The starting design is a nanobody (VHH) that lays its three CDR loops across a largely helical face of its target, a phosphopantetheine--protein transferase domain protein from Erysipelotrichaceae.

Target sequence: MIGTDIFKINRISLKESLASSILTGDEWEEYRCLRNDEQKKVYLATHFCAKEAIFKATQDQQYLSYEILHKENGSPYVKNHPEIEISISHDGEYVVSFVYIQEK

Starting nanobody: QVQLVESGGGVVQPGRSLRLSCAASGFTSRIGVMGWYRQAPGKQRELVASINLASGFKYYADSVKGRFTISRDNSKNTMYLQMNSLKPEDTAVYYCAKITLLRSAELIPVWGQGTQVTVSS

Co-folded model of the target and the binder:
């Protein structure tokens, strides 16, 4: 199962209602510690883009409940879902995410 | 079509409590948030508390943390705001809201009609 999404970062507005709509509690803890608005916009854009890619791969209506965190080496992973492999790239104005789901 | 009806507002003395209710009817997406906003005279509407419908994550504005508690009873399709230790600064019209997150990352609100909360000695 494969999913991908591309998202323009400047479509993100920094409203609490948007951030609380996209993020889980664990992700919110990472988000609120970011020091400037640019980092916060990128965080929201990458997480929304990644969760959109998960939706395209799973068709799970609860796709915003997936938690995307980072390993010590900085690479992303989906908490409690080792079957979901994810890659996220960000350059300039855009984020691209790619999701591959292994069958058990 | 989603409709939201607030209740439980009133006039109370400082330090007292109120519990607001928001009954939801119609089709409700499980994506986005439900929450409480408030608007004092001459001010813009501000987010007070919300529940993410997918994850269950609860957000609170700094001005109400520790005093207000948001909760939801899915069996009754009703959201609550427990407001303890009320202050005159909490005086406002309180609105229930459903905020739908579109896949474009745009937010589409549905508002209730509001319920007045007045905190005065």
């Amino acid at each position: 199962m494969i999913g991908t999404d591309i998202f323009k970062i400047n479509r993100i507005s920094l409203k609490e209602s948007l951030a609380s709509s996209i993020l889980t509690g664990d992700e919110w803890e990472e988000y609120r510690c970011l020091r400037n608005d640019e980092q916060k916009k990128v965080y929201l854009a990458t997480h929304f883009c990644a969760k959109e890619a998960i939706f395209k791969a799973t068709q799970d209506q609860q796709y915003l409940s997936y938690e995307i965190l980072h390993k010590e080496n900085g690479s992303p992973y989906v908490k409690n879902h080792p079957e979901i492999e994810i890659s996220i790239s960000h350059d300039g104005e855009y984020v691209v995410s790619f999701v591959y789901i292994q069958e058990k | 079509q989603v409709q939201l009806v607030e209740s439980g507002g009133g006039v109370v003395q400082p330090g007292r409590s109120l519990r607001l209710s928001c009954a939801a009817s119609g089709f409700t997406s499980r994506i986005g948030v439900m929450g409480w906003y408030r608007q004092a005279p001459g001010k813009q509407r501000e987010l007070v508390a919300s529940i993410n419908l997918a994850s269950g994550f609860k957000y609170y504005a700094d001005s109400v943390k520790g005093r207000f508690t948001i909760s939801r009873d899915n069996s009754k399709n009703t959201m609550y705001l427990q407001m303890n230790s009320l202050k005159p600064e909490d005086t406002a019209v309180y609105y229930c809201a459903k905020i739908t997150l579109l896949r474009s990352a745009e937010l589409i609100p549905v508002w209730g009609q509001g319920t007045q909360v007045t905190v005065s000695s």

Numbering is sequential along each chain and follows no antibody scheme. The nanobody's CDR1 and CDR2 meet the target around Ser21, Trp28 and Leu64, while CDR3 reaches target Leu18, Phe48 and Glu52. The structures are computed rather than measured, so every effect on binding described here is a prediction. Each step mutates the parent sequence, meaning the best design up to that point.

## Step 1: Leu101 and Ser104

What happens when Leu101→Phe and Ser104→Trp put aromatic rings into CDR3?

Predicted affinity is far lower, and the parent sequence stays. Leu101 rests against target Ser21 and Phe48, while Ser104 only grazes target Phe7 and Arg11. The variant cannot be placed reliably on the target. Crowding is plausible, but neither mutation can be singled out.

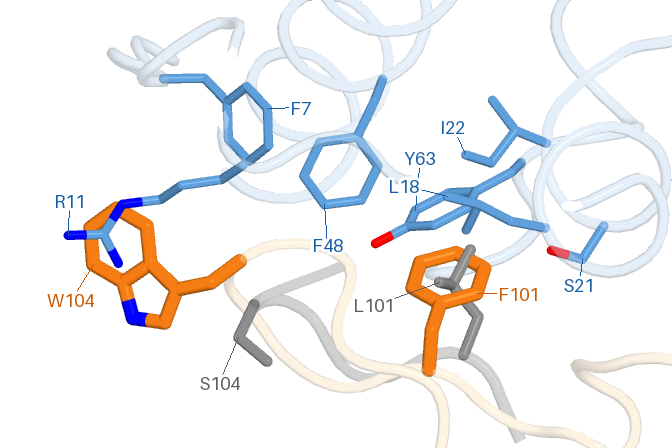
Leu101→Phe and Ser104→Trp, with old side chains gray, new ones orange and target residues, including Arg11, Ser21 and Phe48, blue. Only one of the repeated predictions is pictured each time, with dashes for its possible hydrogen bonds; a bond that most other predictions lack is treated as absent in the text.

## Step 2: Leu102

How does Leu102→Phe in CDR3 fare?

It is predicted to impair binding and is dropped. The leucine makes only glancing contact with target Phe48, and the variant has no dependable pose, so the contacts do not explain the loss.

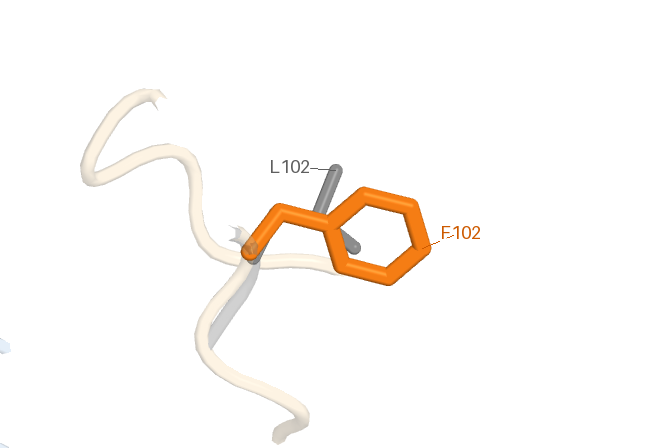
Leu102→Phe, with no target residue close enough to be drawn.

## Step 3: Ser104

What does Ser104→Met do in the same loop?

Predicted affinity is lower, so serine stays. A small polar group skimming target Phe7 and Arg11 becomes a long nonpolar one. That may suit the neighborhood of a charged arginine poorly, though the variant's placement is uncertain.

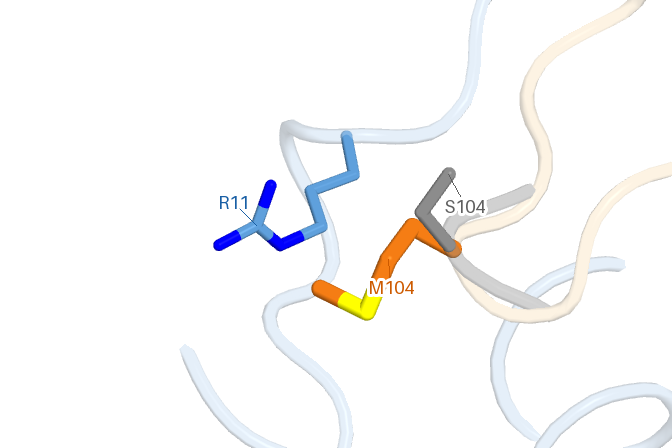
Ser104→Met beside target Arg11.

## Step 4: Leu101

What follows from Leu101→Tyr alone?

This mutation is predicted to impair binding severely and is discarded. No reliable pose emerges. Leucine fits between target Ser21 and Phe48, both on helices, where a rigid ring may lack room. That reading also fits the phenylalanine in step 1.

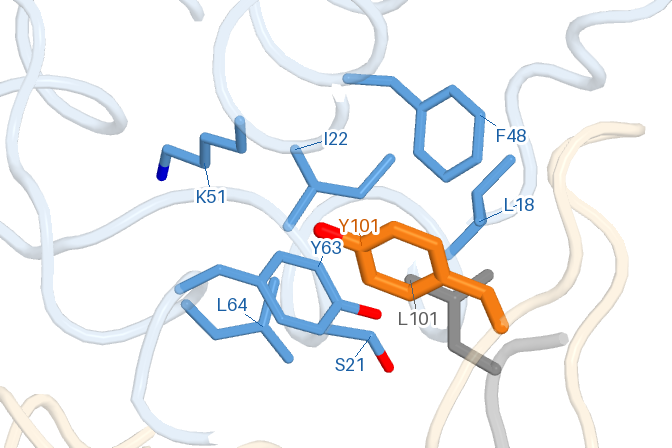
Leu101→Tyr among target residues including Leu18, Ser21, Ile22 and Phe48.

## Step 5: Ser104 and Leu107

How do Ser104→Arg and Leu107→Gly act together in CDR3?

Predicted affinity is much lower, and neither is kept. Glycine removes the side chain lying against target Ser17 and Leu18, while arginine could bring positive charge near target Arg11. Either might be costly, and the modeled complex is too uncertain to say which.

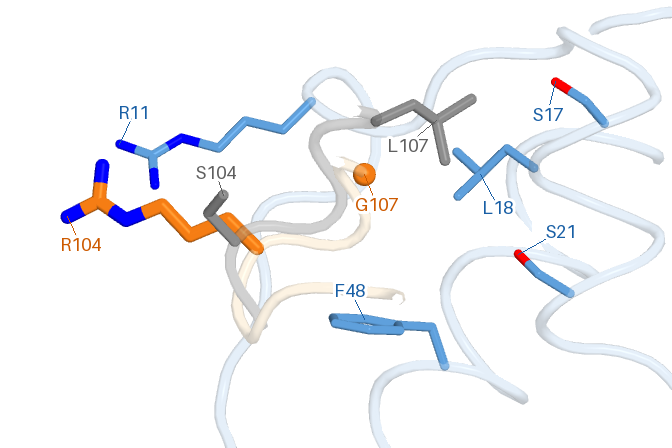
Leu107→Gly and Ser104→Arg, with target residues including Arg11, Ser17 and Leu18.

## Step 6: Ile31

What is the effect of Ile31→Asn in CDR1?

It is predicted to improve binding and enters the parent sequence. Isoleucine merely brushes target Gln61, Tyr63 and Leu64. Asparagine settles against Leu64, and the nanobody's Val33 gains contact with target Ser20. A polar amide may suit this partly polar edge and let the loop sit closer, although no hydrogen bond from it is seen.

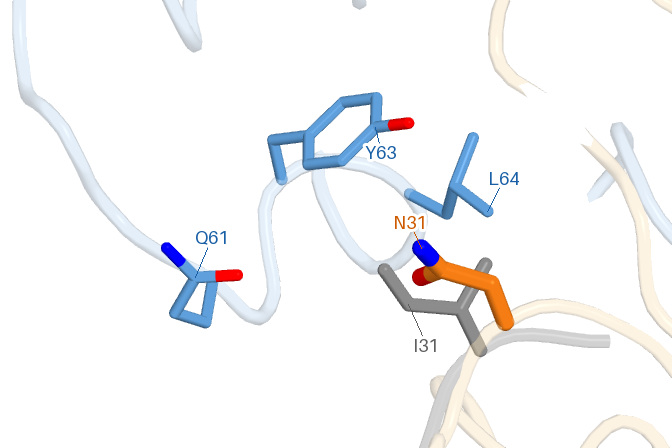
Ile31→Asn near target Gln61, Tyr63 and Leu64.

## Step 7: Tyr59

Where does Tyr59→Thr in CDR2 leave the design?

Predicted affinity is about the same, and the parent sequence retains tyrosine. The ring touches target Glu16 and Trp28, whereas the shorter threonine reaches only Trp28. This suggests that the ring's contact with Glu16 contributes little.

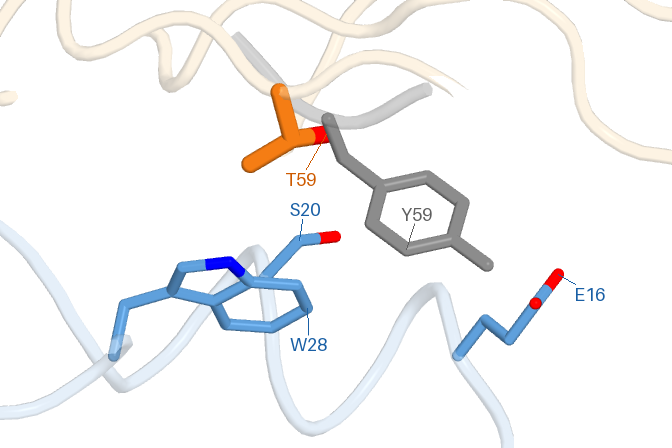
Tyr59→Thr with target Glu16, Ser20 and Trp28.

## Step 8: Phe57 and Leu107

What comes of pairing Phe57→Val in CDR2 with Leu107→Tyr in CDR3?

The pair is predicted to impair binding greatly and is set aside. Phe57 covers target Thr24, Gly25 and Trp28, a span that valine may be too short to match. Tyrosine may be too bulky for leucine's place against target Ser17 and Leu18. Without a trustworthy pose or separate variants, both ideas remain inferences.

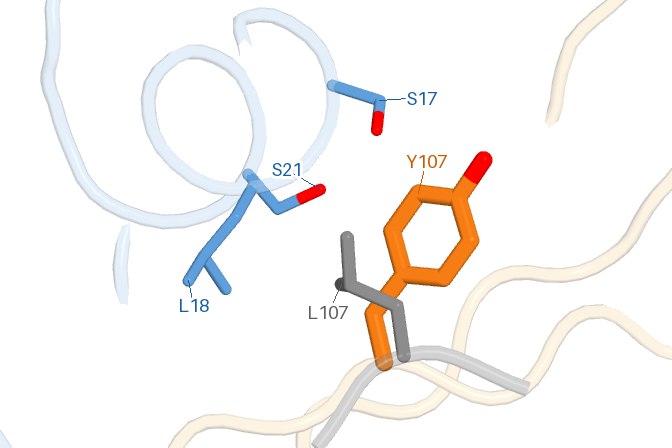
Leu107→Tyr beside target Ser17, Leu18 and Ser21.

## Step 9: Asn31 and Ser104

What if Asn31→Ile in CDR1 accompanies Ser104→Asp in CDR3?

Predicted affinity is lower, leaving the parent sequence unchanged. Residue 31 trades target Leu64 for Gln61, and the nanobody's Val33 loses target Ser20. In the current parent, Ser104 has a backbone hydrogen bond to target Arg11, whereas aspartate hardly meets Arg11 or Phe7 despite its complementary charge to the arginine. Undoing step 6 could account for the loss, so aspartate's share is unclear.

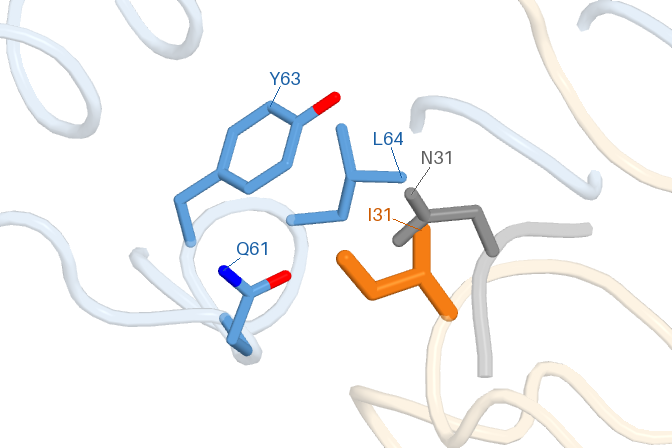
Asn31→Ile near target Gln61, Tyr63 and Leu64.

## Step 10: Ser55

How does the design respond to Ser55→Asn in CDR2?

The mutation is predicted to impair binding and is not retained. Serine leans on target Thr24, while asparagine hydrogen-bonds to it and touches Ser65. The nanobody's Ala54 also gains contact with target Gln62, and its Tyr59 a hydrogen bond to target Glu16.

However, the nanobody's Asn52 loses its hydrogen bonds to the target backbone at Ser20 and Ser21, and Val33 parts from Ser20. Those interactions appear to be worth more than the new ones.

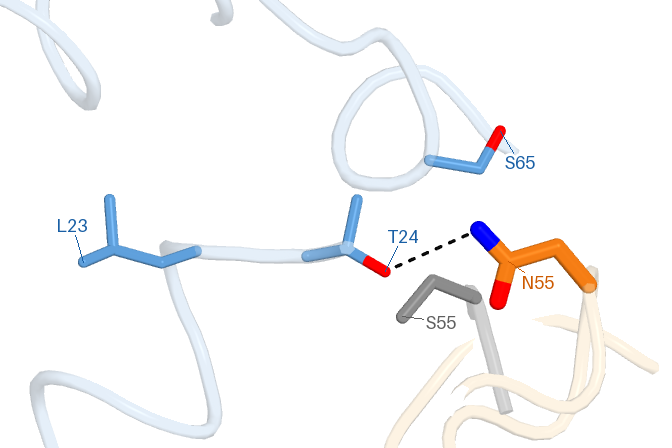
Ser55→Asn with target Leu23, Thr24 and Ser65.

## Step 11: Ser104

What does Ser104→Tyr bring to CDR3?

Predicted affinity is lower, and serine remains. The ring lies against target Arg11, but the backbone hydrogen bond to that residue disappears. The nanobody's Ala105 gains target Leu18, while its Arg103 loses close packing with target Glu52. Taken with methionine in step 3, this suggests that bulk here disturbs how the loop sits.

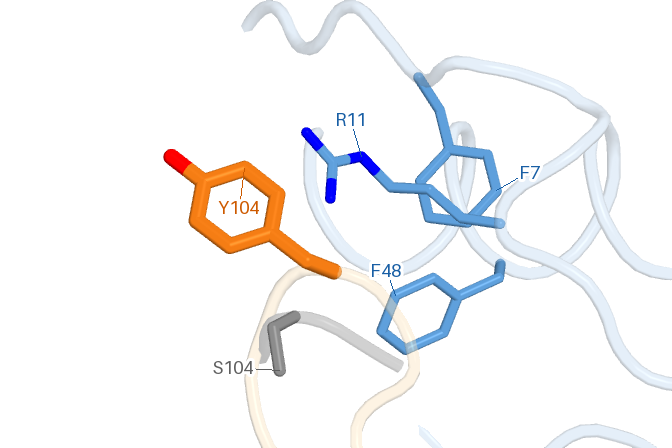
Ser104→Tyr with target Phe7, Arg11 and Phe48.

## Step 12: Asn52 and Tyr59

How do Asn52→Phe and Tyr59→His fare in CDR2?

They are predicted to impair binding sharply, and both are dropped. The variant finds no convincing placement. Phenylalanine cannot replace the amide's hydrogen bonds to the target backbone at Ser20 and Ser21. Position 59, beside target Glu16 and Trp28, tolerates threonine, so position 52 is the likelier cause, but histidine is not tested alone.

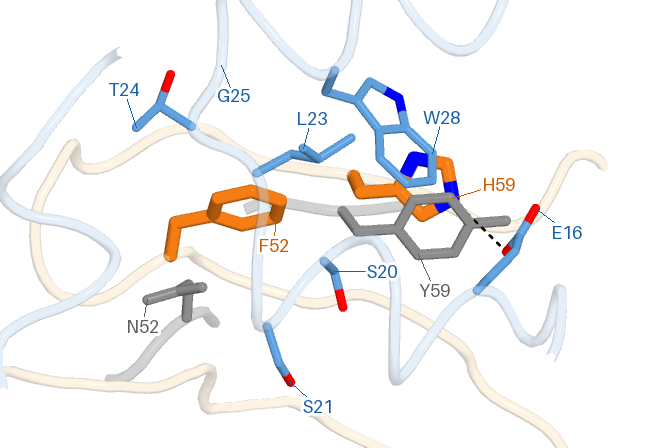
Asn52→Phe and Tyr59→His, with target residues including Glu16, Ser20, Ser21 and Trp28.

## Step 13: Arg30 and Leu107

What results from Arg30→Asn in CDR1 plus Leu107→Lys in CDR3?

Predicted affinity is far lower, so the parent sequence stands. Arg30 only skims target Gln62, whereas Leu107 nestles against target Ser17 and Leu18. Burying a lysine's charge there could be costly, though the pose is unresolved and the two effects cannot be separated.

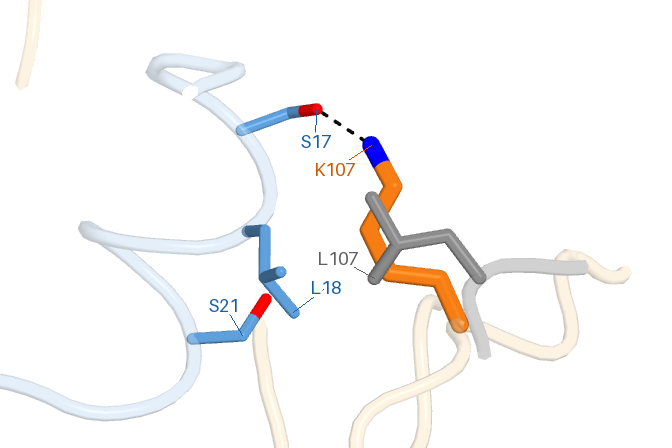
Leu107→Lys beside target Ser17, Leu18 and Ser21.

## Step 14: Thr28 and Val33

What do Thr28→Ile and Val33→Ile do in CDR1?

Together they are predicted to improve binding, and both join the parent sequence. Ile33 keeps valine's contacts with target Ser20 and Ser21 and, with one more carbon, reaches Ser17 on the same helix. The nanobody's Ser104 loses its backbone hydrogen bond to target Arg11. Residue 28 has no lasting target contact in either form, so better filling at 33 is a plausible explanation, though no variant isolates it.

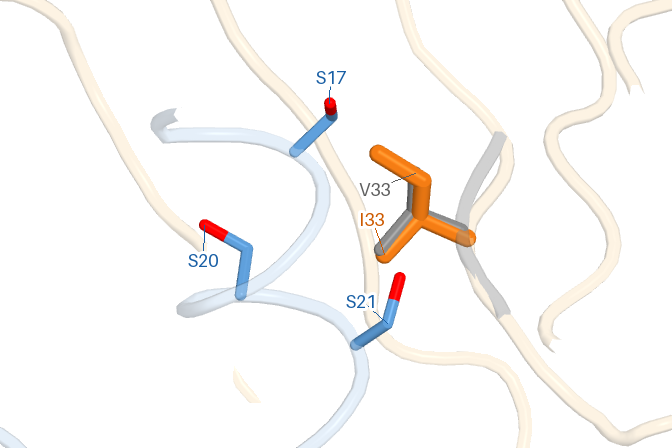
Val33→Ile with target Ser17, Ser20 and Ser21.

## Step 15: Leu101 and Arg103

What is the outcome of Leu101→Gly with Arg103→Tyr in CDR3?

Predicted affinity is much lower, and neither carries forward. Glycine removes a side chain that now touches target Ser21, Phe48 and Leu64. Arg103 lies along target Glu52 and Phe55 and forms a salt bridge with Glu52, which neutral tyrosine cannot make. Either loss could matter, and the variant has no reliable pose to inspect.

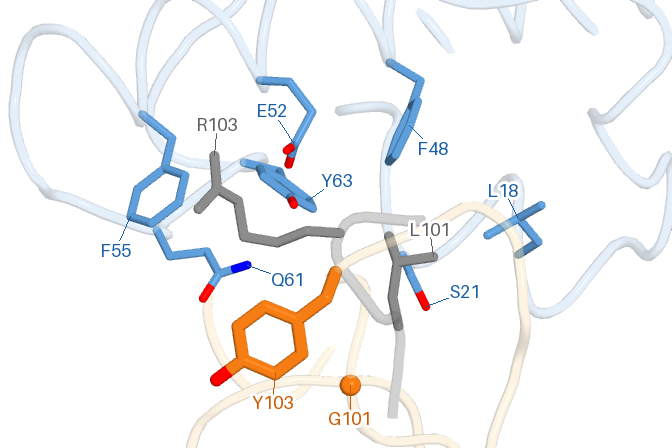
Arg103→Tyr and Leu101→Gly, with target residues including Ser21, Phe48, Glu52 and Phe55.

## Step 16: Asn52 and Ala105

How does Asn52→Leu in CDR2 combine with Ala105→Trp in CDR3?

The combination is predicted to impair binding heavily and is discarded. Leucine resembles asparagine in size, but its side chain cannot hydrogen-bond to the target backbone at Ser20 and Ser21. Tryptophan may overfill alanine's place against target Phe7 and Phe48. The variant's placement is uncertain, as is each mutation's share.

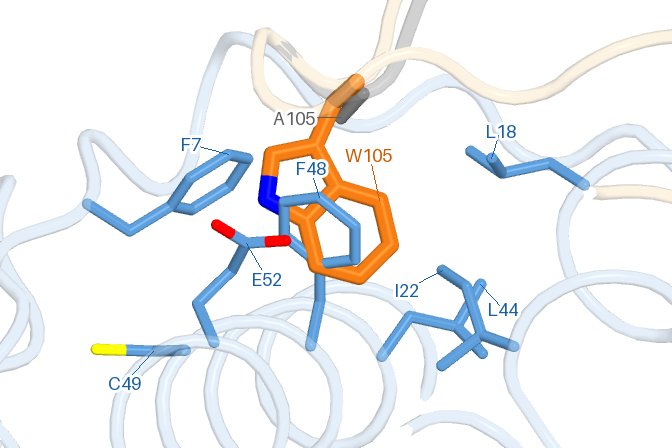
Ala105→Trp, with the variant laid onto the earlier design's pose, among target residues including Phe7, Leu18 and Phe48.

## Step 17: Ile108

What happens with Ile108→Tyr in CDR3?

Predicted affinity is higher, and the mutation is kept. Neither side chain touches the target consistently, so direct contact does not explain the gain. Elsewhere on the nanobody, Arg30 settles against target Gln62, Leu101 reaches target Ile22, and Ser104 regains its backbone hydrogen bond to target Arg11. Arg103 no longer sits near the like charge of target Lys56, though Ser55 loses a hydrogen bond to target Thr24. Tyrosine may act indirectly by adjusting the shape of CDR3.

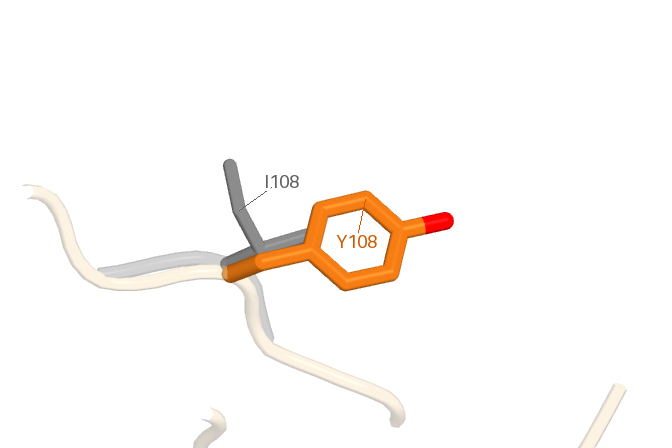
Ile108→Tyr, with no target residue near enough to be drawn.

## What this target wants from a binder

The best design overall carries Thr28→Ile, Ile31→Asn, Val33→Ile and Ile108→Tyr. Its predicted affinity is far higher than the starting design's, and its interface is modeled with confidence.

Final nanobody: QVQLVESGGGVVQPGRSLRLSCAASGFISRNGIMGWYRQAPGKQRELVASINLASGFKYYADSVKGRFTISRDNSKNTMYLQMNSLKPEDTAVYYCAKITLLRSAELYPVWGQGTQVTVSS

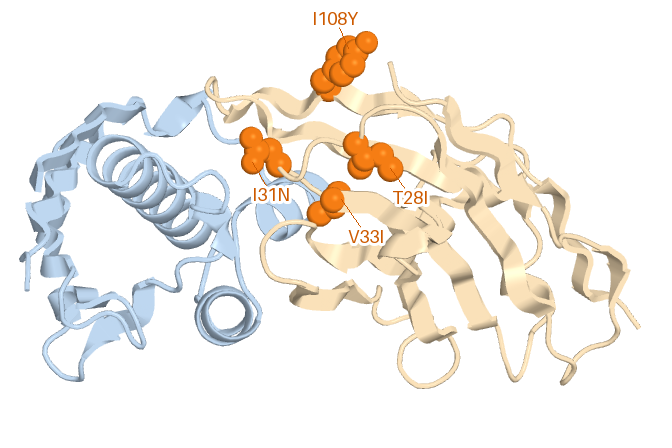
The whole final complex, with the target pale blue, the nanobody pale orange and side chains that differ from the start as orange spheres.

The predictions favor medium-sized aliphatic side chains against the target's helices: leucine at nanobody position 101 between target Ser21 and Phe48, leucine at 107 against Ser17 and Leu18, and isoleucine at 33 along Ser17, Ser20 and Ser21. The favored design also keeps a small Ala105 beside target Phe7 and Phe48, and a broad Phe57 over target Thr24, Gly25 and Trp28. Of these positions, only 101 is tested alone.

The modeled polar anchors are the nanobody's Asn52, bonded to the target backbone, and Arg103, paired with target Glu52. The predictions also prefer asparagine to isoleucine at 31, serine at 55 and 104, and tyrosine at 108 outside the direct interface, while position 59 accepts threonine about as well as tyrosine.

They argue against aromatic rings at 101 or 102, bulk at 104, and extra contacts at 55 that come at the expense of Asn52's hydrogen bonds. Less certainly, because the evidence comes from paired mutations, they disfavor nonpolar side chains at 52, loss of the charge at 103, and glycine, tyrosine or lysine at 107.